# Mutating a minibinder against RadA

The target is the DNA repair protein RadA from a Rikenellaceae bacterium.

Target sequence: MTDPACDLAIVVAILSSNFDLSVSPSYCFAGEVGLSGEIRPVSQIERRVAEAEKLGFSTIFISKYNKPFSNGKKSKIKIIELSDIPSLVRNLFQQ

Starting binder: MIKKITREELQELLEDEEPIIELVAESMEKNGYHVDDEFFKNQKKKFKELFIKAVLAFFELREQ

Predicted structure:
Amino acid sequence: MTDPACDLAIVVAILSSNFDLSVSPSYCFAGEVGLSGEIRPVSQIERRVAEAEKLGFSTIFISKYNKPFSNGKKSKIKIIELSDIPSLVRNLFQQ
Amino acid sequence: MIKKITREELQELLEDEEPIIELVAESMEKNGYHVDDEFFKNQKKKFKELFIKAVLAFFELREQ
Repeated sequence: MTDPACDLAIVVAILSSNFDLSVSPSYCFAGEVGLSGEIRPVSQIERRVAEAEKLGFSTIFISKYNKPFSNGKKSKIKIIELSDIPSLVRNLFQQ
Repeated sequence: MIKKITREELQELLEDEEPIIELVAESMEKNGYHVDDEFFKNQKKKFKELFIKAVLAFFELREQ
């Protein structure tokens, strides 16, 4: 595994398996997780969002700190921006 | 899929972190990822830290 954007998906897998959390298969995650638990921006975020939409995901979870990008053309995918692991947990467990 | 890690189990893992990598691997396989030794090469410390951060964040939410 060589893509740091997979970090966020790994955290979700841990939460799902260890705390009886049902995570929608239509959710996609792209973010690097730092030493203090912050969710860092990843390269090519605009392309990653477009690919997730093309593949049929309903929602993508990304860092709040990615560079601004345009997805204003009738984008159907919901984008959820997260700052850190606690905010991820709140989103997944309190929705 | 009812099994939940407990605070007692977390305490045991903090004292002996060897099992954490196996738990991470099991978690990923349950979520559809195939993992092997190459996946973890040079990244075991990172994955142990991700596991601990995720579990602690869950416990902190439950205390709210």

All structures and binding changes here are computed predictions, not measurements.

## 1. M1Y + M28L

Predicted engagement of the target by the M1Y + M28L variant is essentially unchanged. Binder position 1 finds no lasting partner with either side chain, and leucine in helix 2 covers target I10 as methionine did. Two hydrogen bonds to target S17 disappear at no evident cost. The starting binder remains the parent sequence.

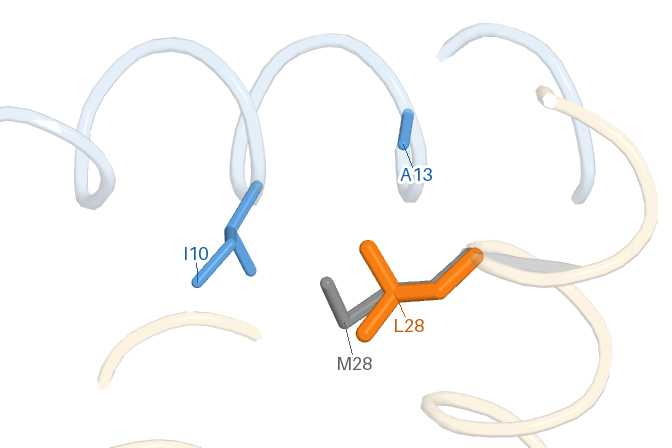
M28L beside target I10 and A13, with the old side chain gray, the new one orange and target residues blue. The close-ups each come from a single predicted structure, whose polar contacts are dashed; the text follows the consensus of the predictions, so the two can differ.

## 2. K3L + A57S

Here's what K3L + A57S does to this binder: it sharply lowers predicted affinity. No reliable bound arrangement emerges, so there are no new contacts to inspect. In the parent, binder K3 only grazes the target, while A57 in helix 4 rests against target I85 and P86. A hydroxyl may suit that greasy spot poorly, but either mutation could be responsible. Both are dropped.

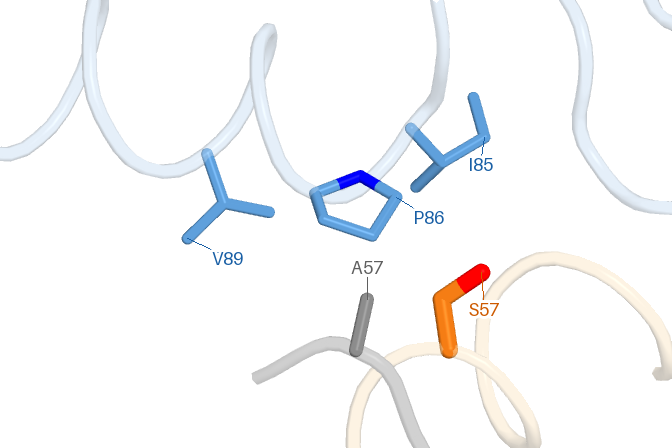
A57S with target I85, P86 and V89.

## 3. I2L + Y33F + L61F

The I2L + Y33F + L61F variant's modelled grip is tighter than before. Without its hydroxyl, binder loop residue 33 goes from skimming target A9 to lying against A9 and I10. In helix 4, F61 keeps leucine's contacts with target V89, R90 and F93 and adds Q94, while binder position 2 loses touch with target D20. Fuller nonpolar coverage plausibly explains the gain, and all three mutations enter the parent sequence.

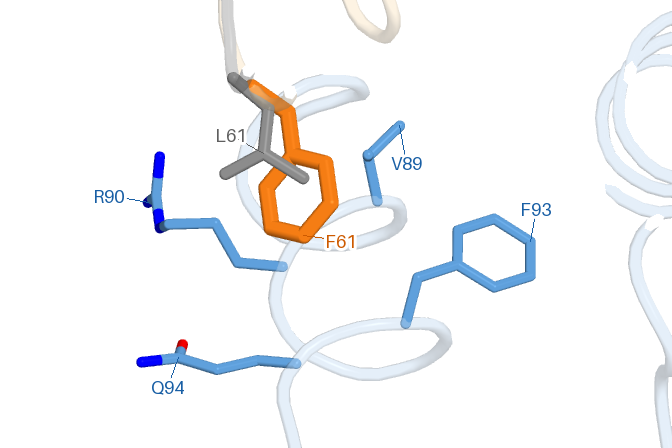
L61F with target V89, R90, F93 and Q94.

## 4. K53H + V55W

With K53H + V55W, predicted binding deteriorates. In helix 4, histidine keeps lysine's hydrogen bond to the target L35 backbone and adds one to G37, and tryptophan meets target F19 as valine did. However, binder I5 and F59 lose F19, and binder F47 loses target I10. The bulky indole may crowd its neighbors. The parent stays.

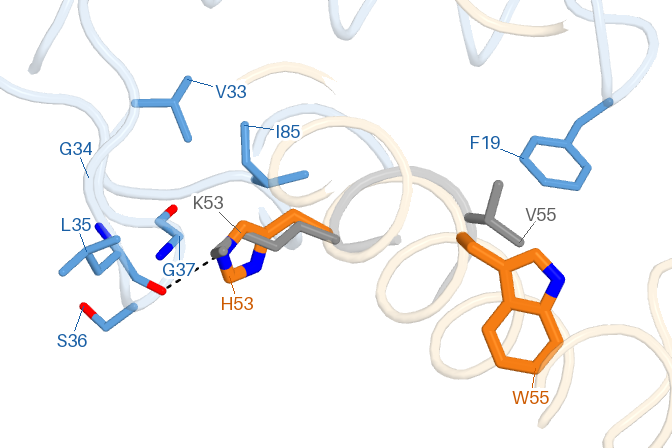
K53H and V55W with target F19, the V33–G37 stretch and I85.

## 5. L23R + F51K

Computed engagement by the L23R + F51K variant wanes. Arginine in helix 2 reaches target S17, and lysine in helix 4 still touches target I14, but the binder shifts and its S27 loses target I14 and N18. A charged lysine is probably a poor substitute for an aromatic ring against isoleucine. Neither mutation is kept.

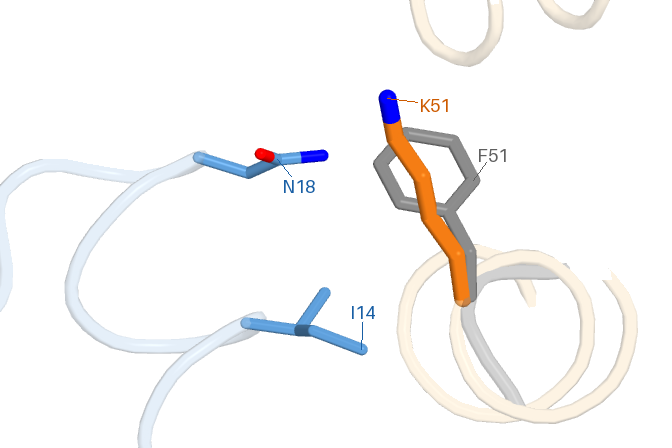
F51K with target I14 and N18.

## 6. L23F + K46R

L23F + K46R lowers the binder's predicted affinity. Arginine in helix 4 preserves lysine's salt bridge to target D7. Binder F23 makes contact with target S17 and N18, while binder S27 trades target I14 and N18 for A13 and S17. This rearrangement of helix 2 may be the cost, and the parent is retained.

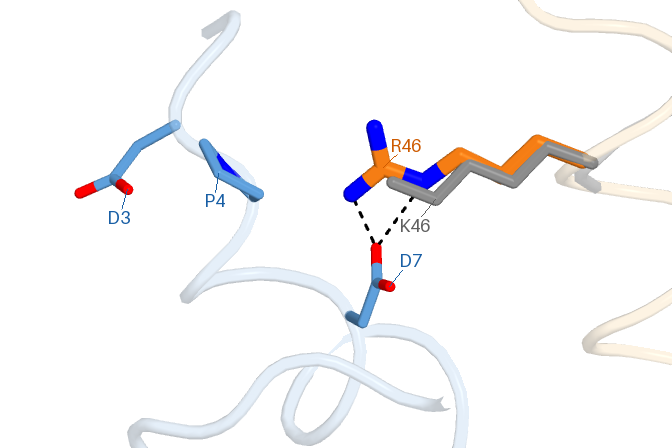
K46R with target D3, P4 and D7.

## 7. M1S + K3R

The M1S + K3R variant is predicted to hold the target more tightly. Serine hydrogen-bonds to target D20, where methionine had no stable partner, and arginine bonds to the target F19 backbone while leaning on D20. Between them, binder L2 gains a backbone hydrogen bond to target N18 and contacts with N18 and F19. The binder's N-terminal loop seems better anchored, and this becomes the parent sequence.

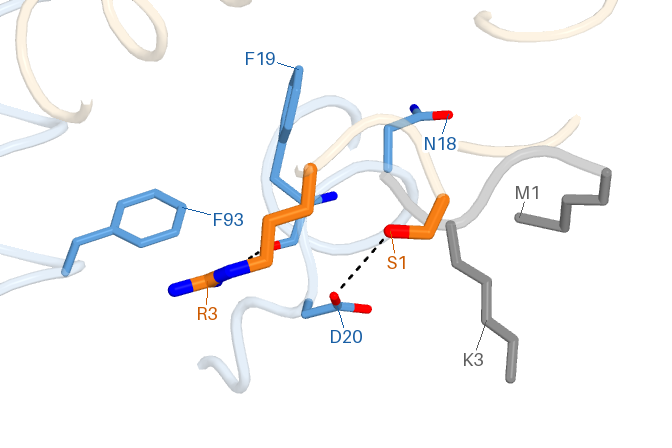
K3R and M1S with target N18, F19, D20 and F93, the old binder overlaid on the new pose.

## 8. R3H + F33Y + A57L

Under R3H + F33Y + A57L, computed binding deteriorates severely. No bound structure can be trusted. The mutations remove the arginine beside target D20, return a hydroxyl to the ring near target A9 and I10, and enlarge the alanine facing target I85, P86 and V89. Position 57 may have little room, but this variant, like variant 2, also changes position 3. The parent stands.

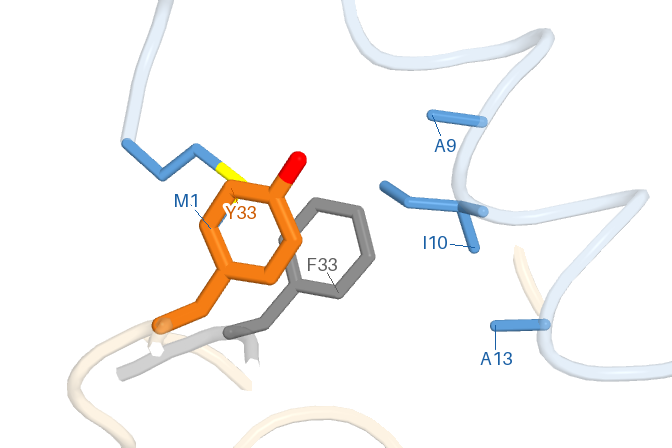
F33Y with target M1, A9, I10 and A13, the variant overlaid on the earlier design's pose.

## 9. S27A + K46R

Modelled engagement by the S27A + K46R variant stays about level. Alanine still touches target I14 but cannot make serine's hydrogen bond to target N18, and binder L2 loses its hold on target N18 and F19. Arginine keeps the target D7 salt bridge and adds a bond to the D3 backbone. Gains and losses may cancel, and the parent is unchanged.

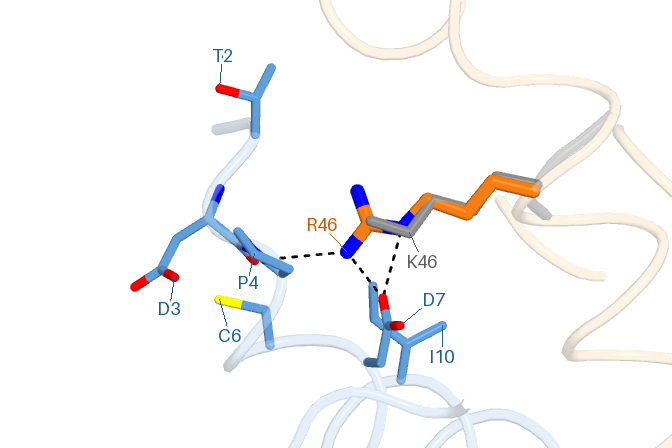
K46R with target T2, D3, P4, C6, D7 and I10.

## 10. K53I + F58M

The effect of K53I + F58M is a drop in predicted affinity. Isoleucine gives up the hydrogen bond to target L35 but reaches V33 and I85. Methionine, also in helix 4, touches more target residues than phenylalanine did, yet a flexible chain may fit between target F19 and F93 less well than a flat ring. The pair is discarded.

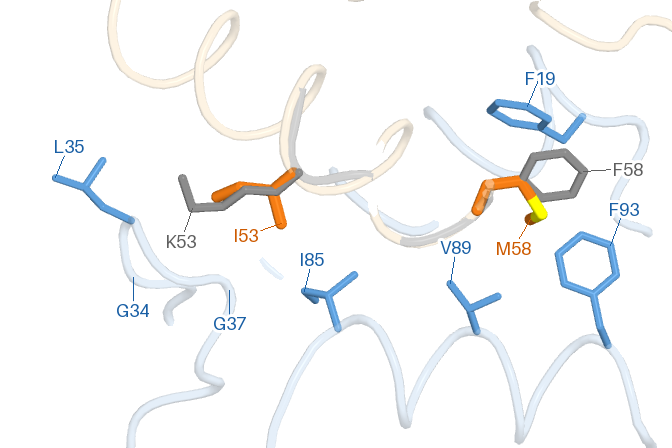
K53I and F58M with target F19, G34, L35, G37, I85, V89 and F93.

## 11. L2F + F33R

The L2F + F33R variant's computed grip is looser than the parent's. Binder F2 lies against target S16, S17 and D20, without leucine's backbone bond to N18. Binder R33 merely brushes target A9, where phenylalanine covered M1, A9 and I10. Both losses could matter, and neither mutation carries forward.

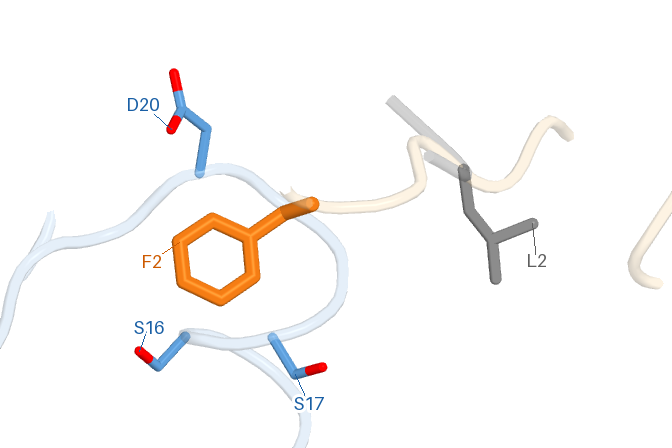
L2F with target S16, S17 and D20, the old binder overlaid on the new pose.

## 12. S27N + F47L

With S27N + F47L, predicted binding falls steeply. Asparagine touches target A13 in place of I14 and N18, and binder L2 also loses N18. Leucine in helix 4 still meets target I10, though with a smaller side chain. Position 27 may sit too close to the target helix for anything bigger than serine. The parent is kept.

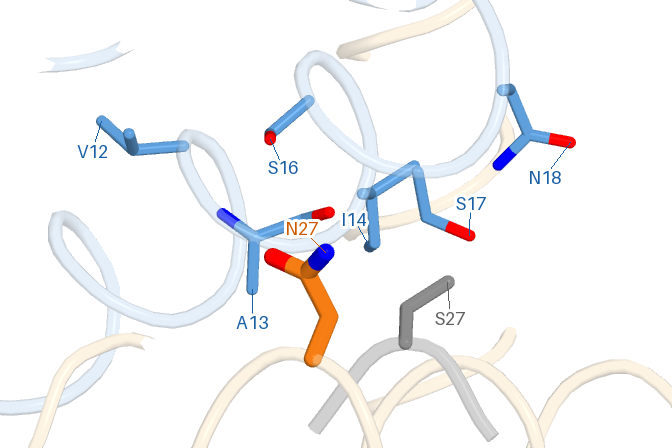
S27N with target V12, A13, I14, S16, S17 and N18.

## 13. S27T + K53Y

Predicted engagement by the S27T + K53Y variant wanes dramatically. Tyrosine spreads over target V33 and L35–G37 and retains the L35 backbone bond. Threonine keeps its hydroxyl yet loses the bond to target N18, and binder S1 and L2 release target D20 and N18. This again suggests tight space at position 27, although tyrosine may contribute. Both are set aside.

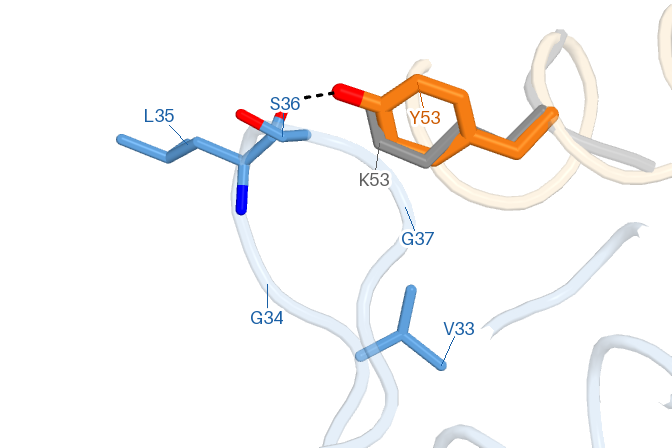
K53Y with target V33, G34, L35, S36 and G37.

## 14. L2Y + E49Y + E60Y

L2Y + E49Y + E60Y reduces modelled affinity. In helix 4, Y49 covers target V33–L35 and bonds to the V33 backbone, while Y60 finds no lasting partner. Binder Y2 moves to target D20 and loses the N18 backbone bond, much as phenylalanine did, so a ring seems ill suited to position 2. The parent stays.

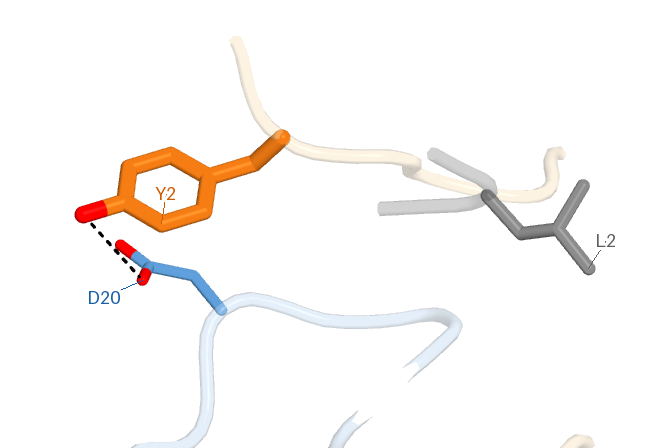
L2Y with target D20, the old binder overlaid on the new pose.

## 15. L23F + F39Y

The L23F + F39Y variant's predicted grip is far looser than before. Tyrosine in helix 3 adds target T2 to its contact with M1, while binder F23 has no consistent partner. Binder S1 and L2 lose their hydrogen bonds to target D20 and N18, though the mutated residues' own contacts do not explain why. Neither mutation is adopted.

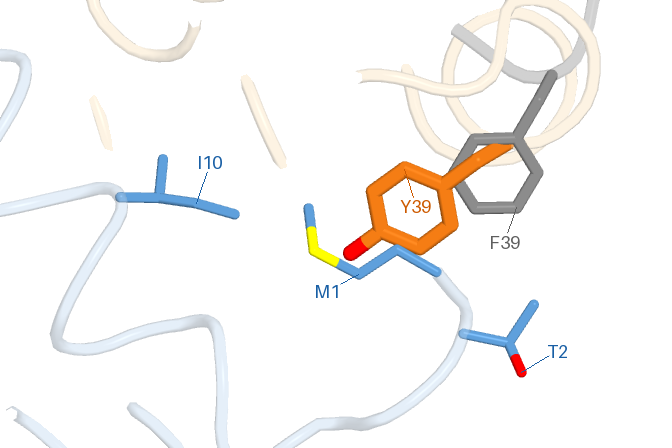
F39Y with target M1, T2 and I10.

## 16. P19A + E49R

With P19A + E49R, computed binding improves. Arginine lies along target L35, which glutamate hardly reached, and binder K53 moves from L35 to target S36. Binder position 19 has no stable target contact either way, but replacing proline could steady helix 2. The two effects cannot be separated, and both mutations join the parent sequence.

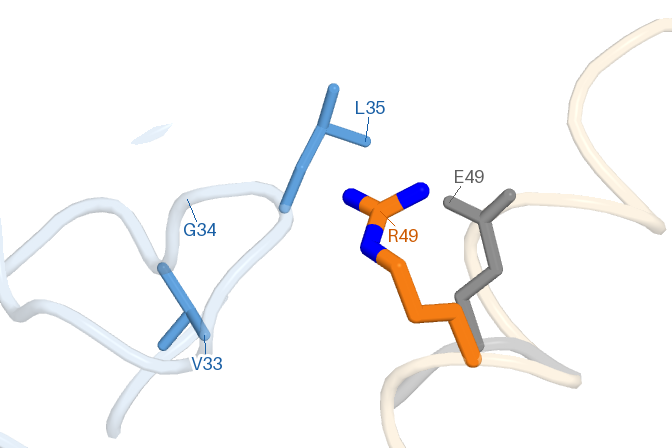
E49R with target V33, G34 and L35.

## 17. S1P + F61L

Modelled engagement by the S1P + F61L variant weakens. Proline lacks serine's hydroxyl and loses what is, in this parent, only a glancing contact with target F19 and D20. Leucine reaches the same target residues as phenylalanine, perhaps covering them less fully, and binder L50 loses target I10. The parent is retained.

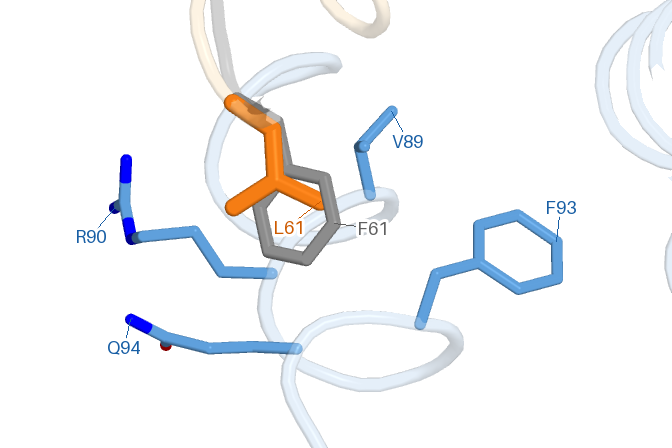
F61L with target V89, R90, F93 and Q94.

## 18. F39R + V55M

Here's what F39R + V55M does: it lowers predicted affinity. Arginine still touches target M1 and adds a bond to its backbone, while methionine meets target F19 as valine did. The contacts do not explain the decline, and both mutations are dropped.

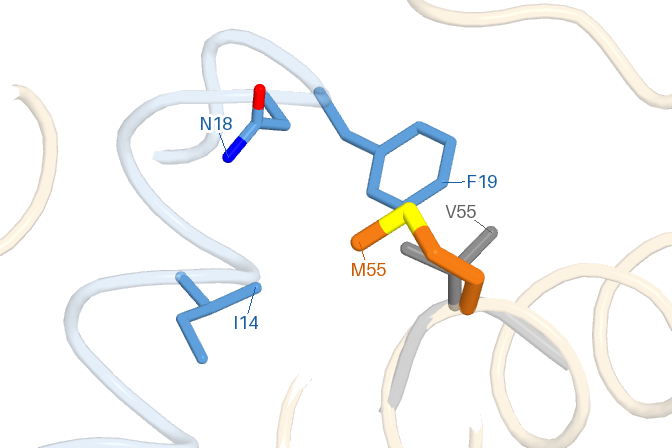
V55M with target I14, N18 and F19.

## 19. K46R + K53I

The K46R + K53I variant's predicted grip is tighter than before. Arginine keeps the target D7 salt bridge and adds bonds to the backbone of target M1 and D3. Isoleucine exchanges target S36 for the nonpolar V33 and I85. Both mutations appeared earlier without a gain, so their former partners may have masked a benefit, or the newer parent may suit them better. Both are kept.

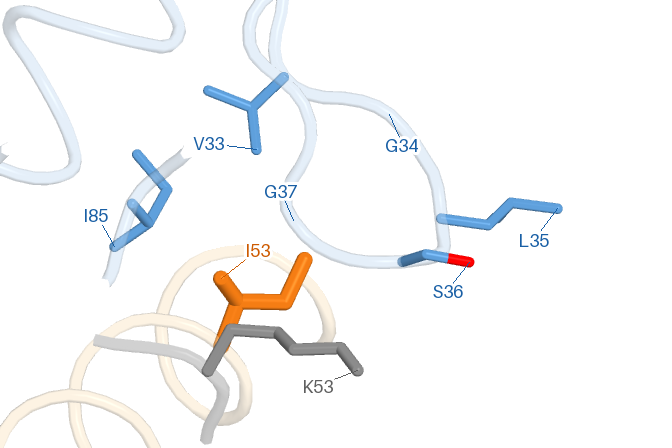
K53I with target V33–G37 and I85.

## What the predictions favor

Variant 19 is the best design, with a confidently modelled interface and predicted binding far stronger than the starting binder's.

Final binder: SLRKITREELQELLEDEEAIIELVAESMEKNGFHVDDEFFKNQKKRFKRLFIIAVLAFFEFREQ

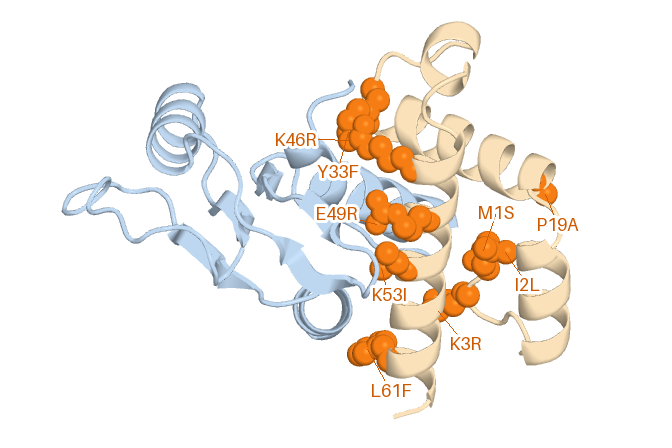
The final complex, with the target pale blue, the binder pale orange and side chains that differ from the start as orange spheres.

The predictions favor a largely nonpolar face on binder helix 4. Binder F47, L50, F51 and A54 cover target I10, V11, I14 and L15, while I53 reaches target V33 and I85. Binder V55 and F58 meet target F19, and F58 and F61 meet target F93. Outside that helix, binder M28 and F33 also contact target I10, and F39 contacts target M1.

Polar contacts border this face. The favored binder has arginine at 46 for target D7 and nearby backbone, arginine at 49 along target L35, and serine at 27 for target S17 and N18. Its N-terminal S1 and L2 hydrogen-bond to target D20 and N18.

The predictions argue against rings at binder position 2, larger residues at 23, 27 or 55, charges replacing the rings at 33, 39 or 51, and loss of the rings at 47, 58 or 61. Alanine looks safest at 57. Every variant combines mutations, so these preferences remain inferences about individual positions.